Mutating a helical minibinder against FlgN

The starting design was a 92-residue helical minibinder that lay against the helices of the flagellar protein FlgN from Natronospirillum, making most of its contacts through its third helix. All structures and binding outcomes described here came from computation, not experiment.

Target sequence: MNWHTEQLQELIDRLDALAVAARQMLAVLQEEHTALYHRDPPTPELLHEKARLAGIIETEQATFSAFRSTLNTDNLESSLAEQEAPAAHEHWVTTRSLLQQCDHLNEVNGRLLNRLHTRNRLFDRVLRQQVTEPTYSRSGQLGDGRQGSLGRA

Starting binder sequence: MRFRRRRDDRSLDDIADALEDFLDFLLDIDEMDAEEAKRAMEEAEEILEEAEEMIDDDDDEEIRDAFYRVYYFYSIFQRDVLRQLFRRFRDD

Backbone model:
């Protein structure tokens, strides 16, 4: 069970690429958390960045999984300990920790987002029930008016 | 195909309703496999890109309100897809 230097370096390169993307994703999730904590909606740019980074992480995970399958190991972490490869082991631990932090913060943000969405629907329904007269029509647009078409202005 | 040549008469409310129906379908499924999640993410992103371009060309309050409705539903969907993505690496 003896890995070549090239295999260890490829493992490190794959883990580093994934860690870089995960670090960027964590920063974006932290920005999202700050916005949601202050009851601000996420910006379009933030949501697009999350999607972009998700695609990168998916691609790097697939590349890592394909490379990992060539290493003839049932357990990567214990194999790294047997190889006495502390640099590769450190990259493994770091990458796993970053993705675990992303998972945790994504769950926290999801709970905050669900609360905001539920409250907004309730308030919108109550407001629509209270509006029974035209209020801003000068051209004889009566009733619920379609100047806001399906919504309210 | 997924291309737009110019703005048409389609409303953001129609887009938001389609995304809402899509999200309700996905929220009723216990789990999606990786390919289903990828396709669903791509479809949601296309709808959001179309809505974003309409906002850039039109500052109407009604369109902006519809855009934020699409945004909230996309955000919920994205959170569920990201959960699967992050937990995939955690499993030994």
């Amino acid at each position: 069970m003896n890995w070549h230097t090239e295999q260890l370096q490829e493992l490190i390169d794959r883990l580093d690429a994934l860690a870089v993307a995960a670090r960027q994703m964590l920063a974006v999730l932290q920005e999202e958390h700050t916005a949601l904590y202050h009851r601000d909606p996420p910006t379009p740019e933030l949501l697009h960045e999350k999607a972009r980074l998700a695609g990168i992480i998916e691609t790097e995970q697939a590349t890592f999984s394909a490379f990992r399958s060539t290493l003839n190991t049932d357990n990567l972490e214990s194999s790294l300990a047997e190889q006495e490869a502390p640099a590769a082991h450190e990259h493994w631990v770091t990458t796993r920790s970053l993705l675990q932090q992303c998972d945790h913060l994504n769950e926290v943000n999801g709970r905050l987002l669900n609360r905001l969405h539920t409250r907004n629907r309730l308030f919108d329904r109550v407001l629509r029930q209270q509006v029974t007269e035209p209020t801003y029509s000068r051209s004889g647009q009566l009733g619920d008016g379609r100047q806001g078409s399906l919504g309210r202005a | 195909m997924r291309f737009r040549r110019r703005r048409d008469d389609r409303s953001l409310d129609d887009i938001a309703d389609a995304l809402e129906d899509f999200l309700d379908f996905l929220l009723d499924i216990d789990e999606m496999d990786a390919e289903e999640a990828k396709r669903a993410m791509e479809e949601a992103e296309e709808i959001l890109e179309e809505a974003e371009e309409m906002i850039d060309d039109d500052d109407d309050e009604e369109i902006r309100d519809a855009f934020y409705r699409v945004y909230y539903f996309y955000s919920i969907f994205q959170r569920d897809v990201l959960r699967q993505l992050f937990r995939r690496f955690r499993d030994d």

At one end of helix 3, binder Tyr71 rested on the target's Pro42–Pro44 stretch. Midway, Gln78 hydrogen-bonded to target Lys50. Farther along, Arg83 and Arg87 paired with target Glu107, Phe86 lay against target Met25, Leu29 and Cys102, and Phe89 met a hydrophobic patch around target Phe64 and Trp92. Helix 2 added contacts with target His48 and Ala51. Each round mutated the running best, initially this design, and was judged against it.

In round 1, p.Arg10Gln/p.Tyr71Gln/p.Leu82Phe was predicted to bind far more weakly. Binder Arg10, in a loop, had made no lasting contact. On helix 3, Tyr71 had covered target Pro42, Thr43, Pro44 and Leu47, and Leu82 had touched target Ala54. The variant could not be placed reliably, so no new contacts were available to explain the loss.

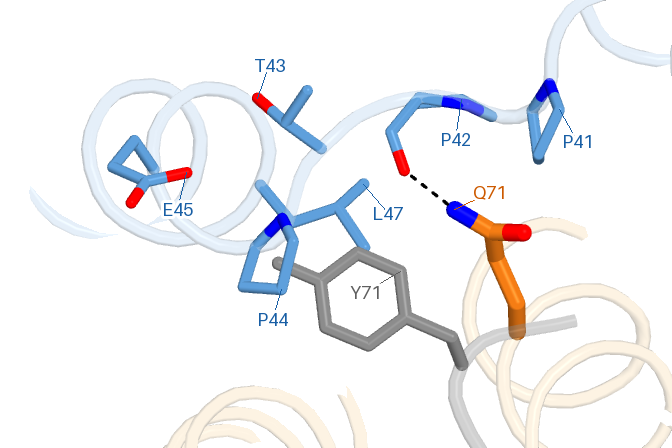
The p.Tyr71Gln site beside target Pro42, Thr43, Pro44 and Leu47, with the old side chain gray, the new one orange and target residues blue. Here and below, any dashes link polar atoms that lie close in one sampled model; some don't hold up in repeat predictions, and the text doesn't count them.

Round 2 tested p.Asp13Phe/p.Tyr72Leu/p.Gln78Val, which underperformed in silico. Binder Asp13, on helix 1, had no stable partner, while Tyr72, on helix 3, had leaned on target Leu113. Valine cannot reproduce the side-chain hydrogen bonding of Gln78, which had engaged target Lys50 and the Leu47 backbone. That was a plausible cost, although the variant's placement was uncertain.

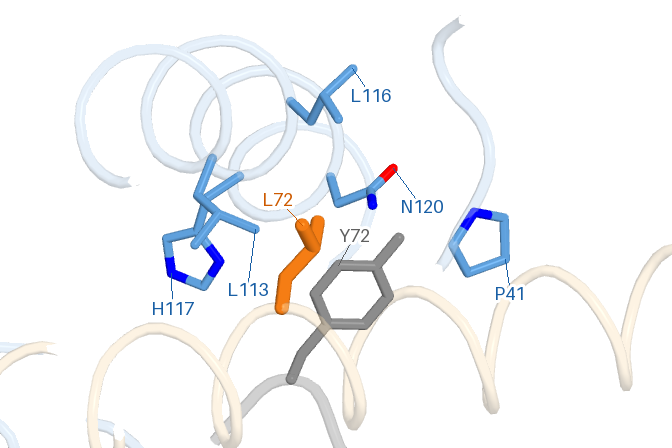
The p.Tyr72Leu site with target Leu113, Leu116 and His117.

The pair p.Gln78Val/p.Leu82Phe, in round 3, was predicted to impair binding severely. It again removed the binder's amide at 78, while enlarging the side chain facing target Ala54. No dependable model of the complex emerged, and the two effects could not be separated.

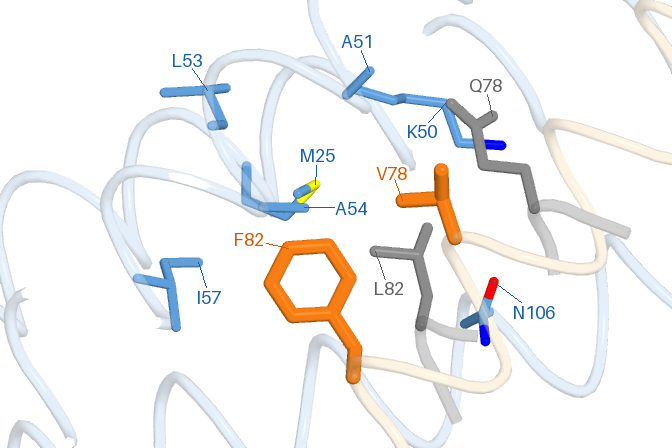
The mutations p.Gln78Val/p.Leu82Phe, overlaid on the earlier design's pose, near target Met25, Lys50 and Ala54.

Round 4 introduced p.Leu48Phe/p.Arg79Leu/p.Phe86Leu and was predicted to weaken binding. Binder Phe48, on helix 2, reached target Pro44, Leu47 and His48, where leucine had only grazed His48. On helix 3, Leu79 kept its backbone hydrogen bond to target Asn106 and touched more of the surrounding surface. However, Leu86 no longer reached target Met25 or Leu29, and the binder shifted, losing hydrogen bonds from Tyr71 and Gln78. These losses may have outweighed the added packing.

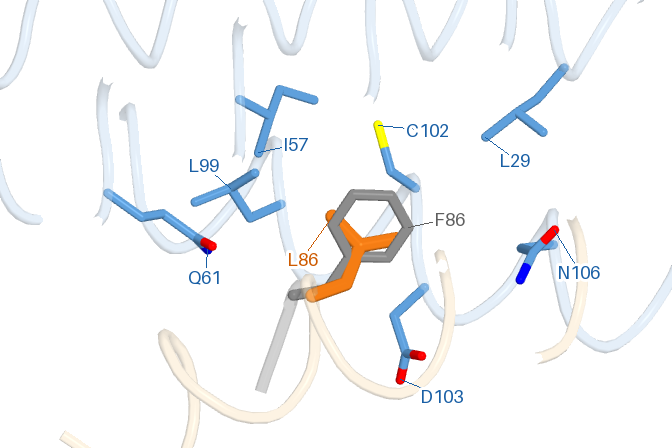
The p.Phe86Leu site with target Leu29, Leu99, Cys102 and Asp103.

With p.Glu20Thr/p.Met41Leu/p.Arg88Trp, round 5 left predicted binding about the same, and the variant was not kept. Binder position 20, on helix 1, made no persistent contact either way, and Leu41, on helix 2, lost methionine's contact with target Ala51. On helix 3, Trp88 settled against target Leu18, Phe64, Trp92 and Leu99, which arginine had not reached. As the binder moved, its Phe89 lost target Leu18 and its Glu52 lost a hydrogen bond to target His48, so gains and losses apparently cancelled.

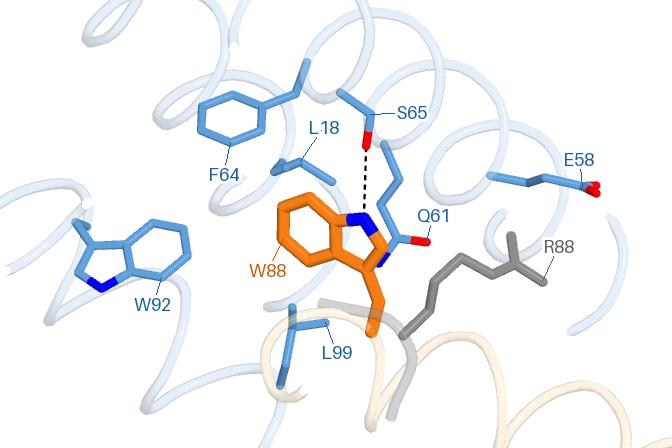
The p.Arg88Trp site with target Leu18, Phe64, Trp92 and Leu99.

In round 6, p.Glu62Gln/p.Phe86His underperformed badly in silico. Binder Glu62, on helix 3, had been clear of the target. Histidine put a smaller, polar ring where Phe86 had met target Met25 and Leu29, perhaps leaving them poorly covered in this design, but the binding geometry was unresolved.

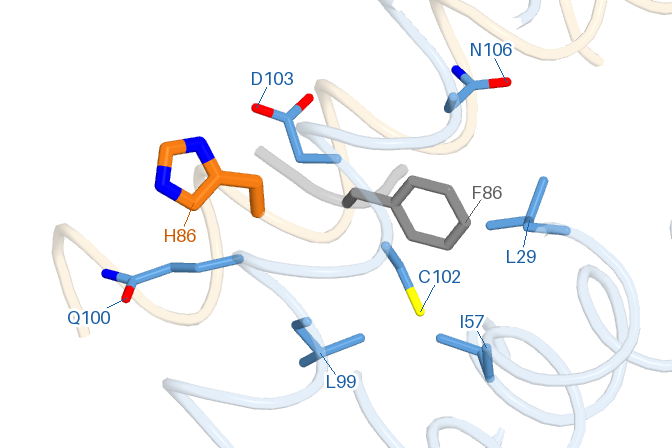
The p.Phe86His mutation, overlaid on the earlier design's pose, near target Leu29, Cys102 and Asn106.

Round 7 combined p.Tyr71Phe/p.Gln78Arg/p.Leu82Phe and was predicted to bind much more weakly. The binder lost the hydroxyl of Tyr71, a residue hydrogen-bonded to the target backbone at Thr43 and Pro44, and gained a positive charge beside target Lys50 and a ring near target Ala54. Charge repulsion was possible, though no trustworthy pose supported it.

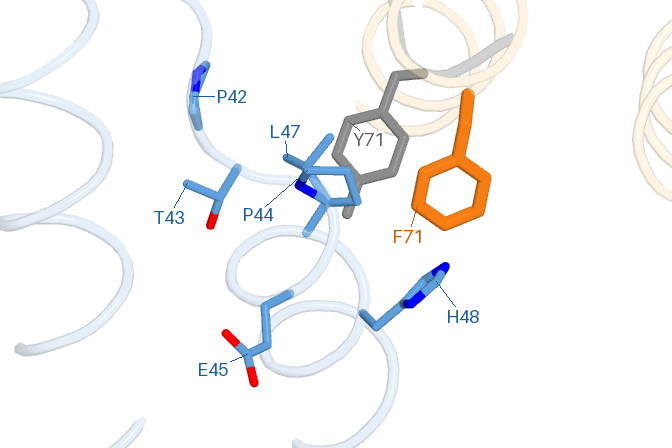
The p.Tyr71Phe site with target Pro42, Thr43, Pro44 and Leu47.

For p.Ser75Val/p.Leu85His/p.Phe86Arg, round 8 predicted greatly impaired binding. On binder helix 3, Ser75 had touched target Leu113, and Leu85 had lain across target Ala54, Ile57 and Glu58. Making both 85 and 86 polar may have removed too much hydrophobic surface at once; the new contacts could not be established.

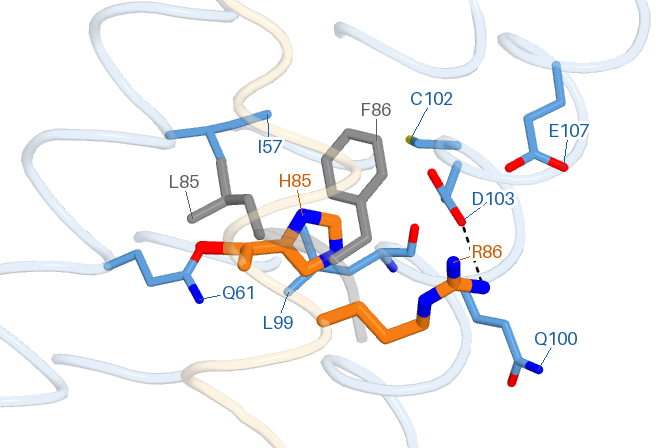
The p.Leu85His/p.Phe86Arg sites with target Ile57, Gln61, Leu99 and Asp103.

The round 9 variant, p.Glu49Asp/p.Arg79Lys/p.Phe86Trp, fell far short of the running best in silico. Two mutations preserved charge: binder Glu49, on helix 2, had merely brushed target His48, and Arg79 had lain over target Gly110. Tryptophan may have been too bulky for the site of Phe86, but this variant also lacked a reliable placement.

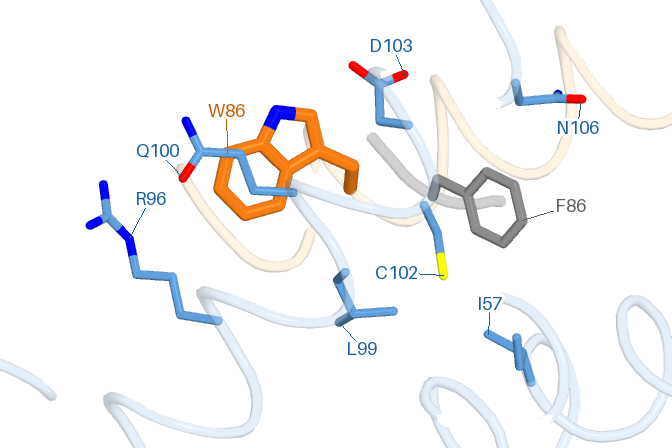
The p.Phe86Trp site with target Leu99, Cys102, Asp103 and Asn106.

Round 10 tested p.Tyr71Gln/p.Tyr72Leu/p.Leu82Phe, which was predicted to bind far more tightly and became the running best. In a shifted pose, binder Gln71 touched target Pro41 and hydrogen-bonded to the Pro42 backbone, while Leu72 met target His117 instead of Leu113. Phe82 kept leucine's contact with target Ala54 and extended to Met25 and Lys50. Each mutation had appeared in a losing variant, and round 1 differed only in having Gln10 and Tyr72. The benefit therefore seemed to depend on the combination.

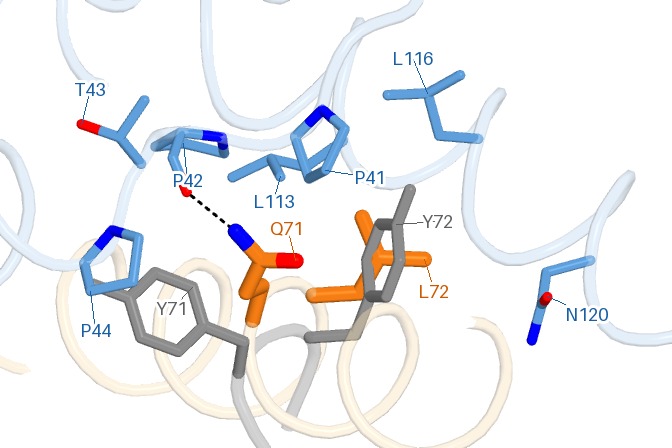
The p.Tyr71Gln/p.Tyr72Leu sites with target Pro41, Pro42, Leu113 and Leu116.

In round 11, p.Arg10Gln/p.Ala34Arg was predicted to impair binding. Binder position 10 stayed out of contact, and Arg34, on helix 2, only skimmed target Glu58, as alanine had, and Ala62. The binder moved, and its Met41 and Glu45 left target Ala51, which may have cost more than a new salt bridge from Arg69 to target Asp124 returned.

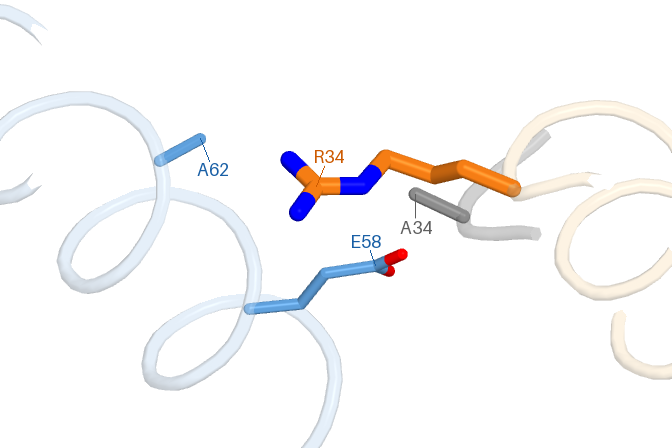
The p.Ala34Arg site with target Glu58 and Ala62.

Round 12, p.Phe86Trp/p.Asp91Phe, underperformed by a wide margin in silico. It removed the salt bridge between binder Asp91, late in helix 3, and target Arg68, and again enlarged position 86. Either could have mattered, as the complex was not modelled with confidence.

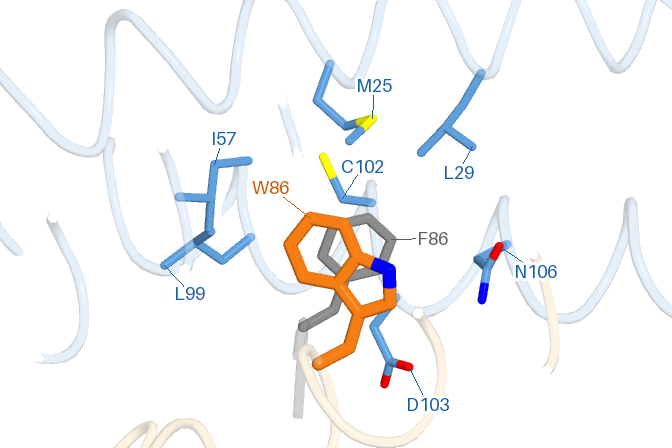
The p.Phe86Trp site with target Met25, Leu29, Cys102 and Asn106.

The mutations of round 13, p.Phe73Asn/p.Ser75Ala/p.Leu85Ile, were predicted to improve binding and were carried forward. On binder helix 3, Asn73 replaced a ring contact with target His117 by a hydrogen bond, and Ala75 kept serine's contacts with target Pro42 and Leu113, nonpolar neighbours suited to a methyl group. Ile85 retained target Glu58 and Gln61 but drew away from Ala54 and Ile57. Binder Glu20 also gained a salt bridge to target Arg121. No single mutation could be credited.

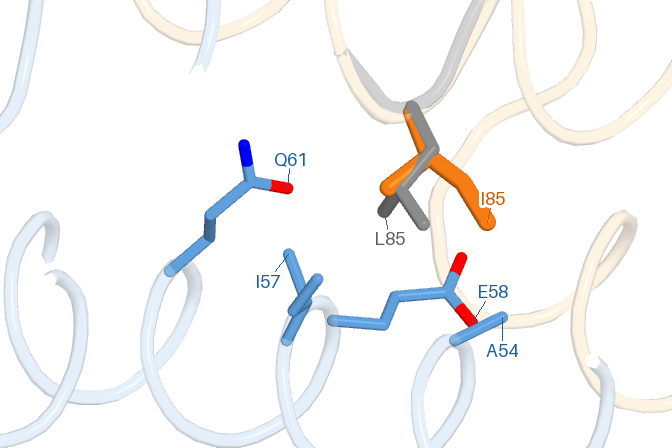
The p.Leu85Ile site with target Ala54, Ile57, Glu58 and Gln61.

In round 14, p.Asp13Phe/p.Phe86Asn outperformed the running best in silico and replaced it. Binder position 13 remained away from the interface. Asn86 exchanged the ring's broad packing for a hydrogen bond to target Gln61. Binder Lys38 gained a salt bridge to target Glu58, while the Glu20 bridge and the Gln78 hydrogen bond to target Lys50 disappeared. Binder Phe82, by now reaching target Met25, may have made a ring at 86 dispensable, unlike in the starting design.

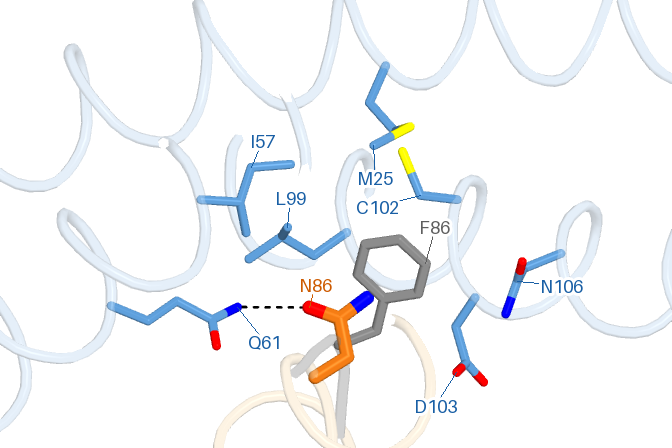
The p.Phe86Asn site with target Met25, Gln61, Cys102 and Asn106.

Round 15 tested p.Arg10Gln/p.Arg83Gly, which was predicted to bind more weakly. Binder position 10 again made no contact. Gly83 lost arginine's salt bridge to target Glu107 and scarcely reached Asn106, and the bridge from binder Lys38 to target Glu58 also broke. Lost charge pairing and glycine's low helix propensity were plausible causes, although Gln10 was never tested alone.

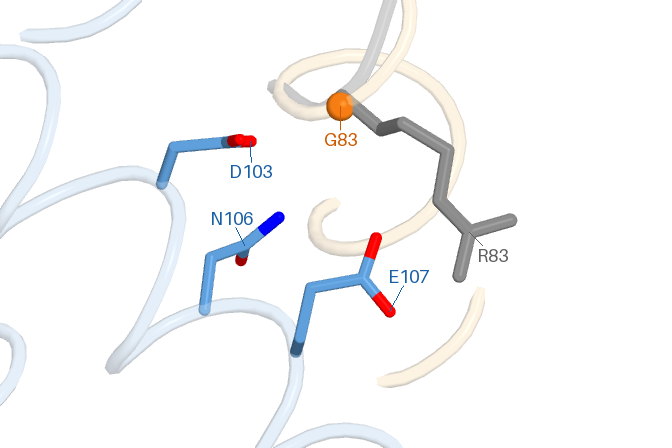
The p.Arg83Gly site with target Asp103, Asn106 and Glu107.

The round 14 design was thus the overall best, with a confidently modelled interface and far tighter predicted binding than the start. It carried p.Asp13Phe/p.Tyr71Gln/p.Tyr72Leu/p.Phe73Asn/p.Ser75Ala/p.Leu82Phe/p.Leu85Ile/p.Phe86Asn.

Final binder sequence: MRFRRRRDDRSLFDIADALEDFLDFLLDIDEMDAEEAKRAMEEAEEILEEAEEMIDDDDDEEIRDAFYRVQLNYAIFQRDVFRQINRRFRDD

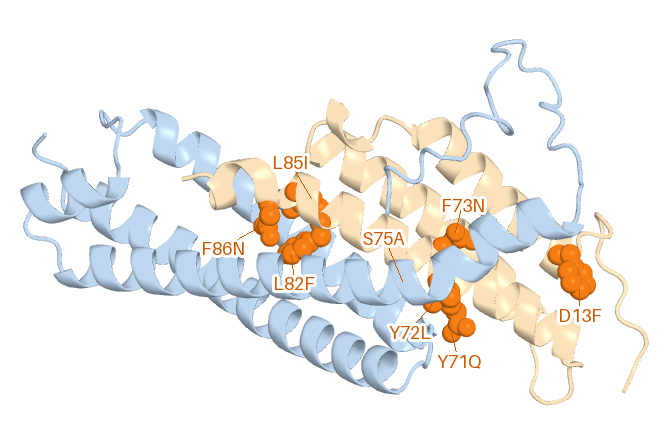
The final complex, with the target pale blue, the binder pale orange and side chains that differ from the start as orange spheres.

Against FlgN, the predictions favored an interface carried by binder helix 3, with aromatic rings at 82, against target Met25, Ile57 and Cys102, and at 89, against target Leu18, Phe64 and Trp92. They favored aliphatic side chains at 72, 75, 76 and 85, and amides at 71, 78 and 86 to hydrogen-bond with the target's Pro42 and Leu47 backbone and with Gln61. In the best model, basic binder residues at 38, 79, 83 and 90 met target Glu58, Glu107 and Asp103. The predictions disfavored variants that replaced Gln78, put tryptophan at 86, removed the charge at 83 or 91, or carried Gln10, although each of these came with other mutations. They also favored treating positions 71, 72 and 82 as a set, and giving up the ring at 86 only with phenylalanine already at 82.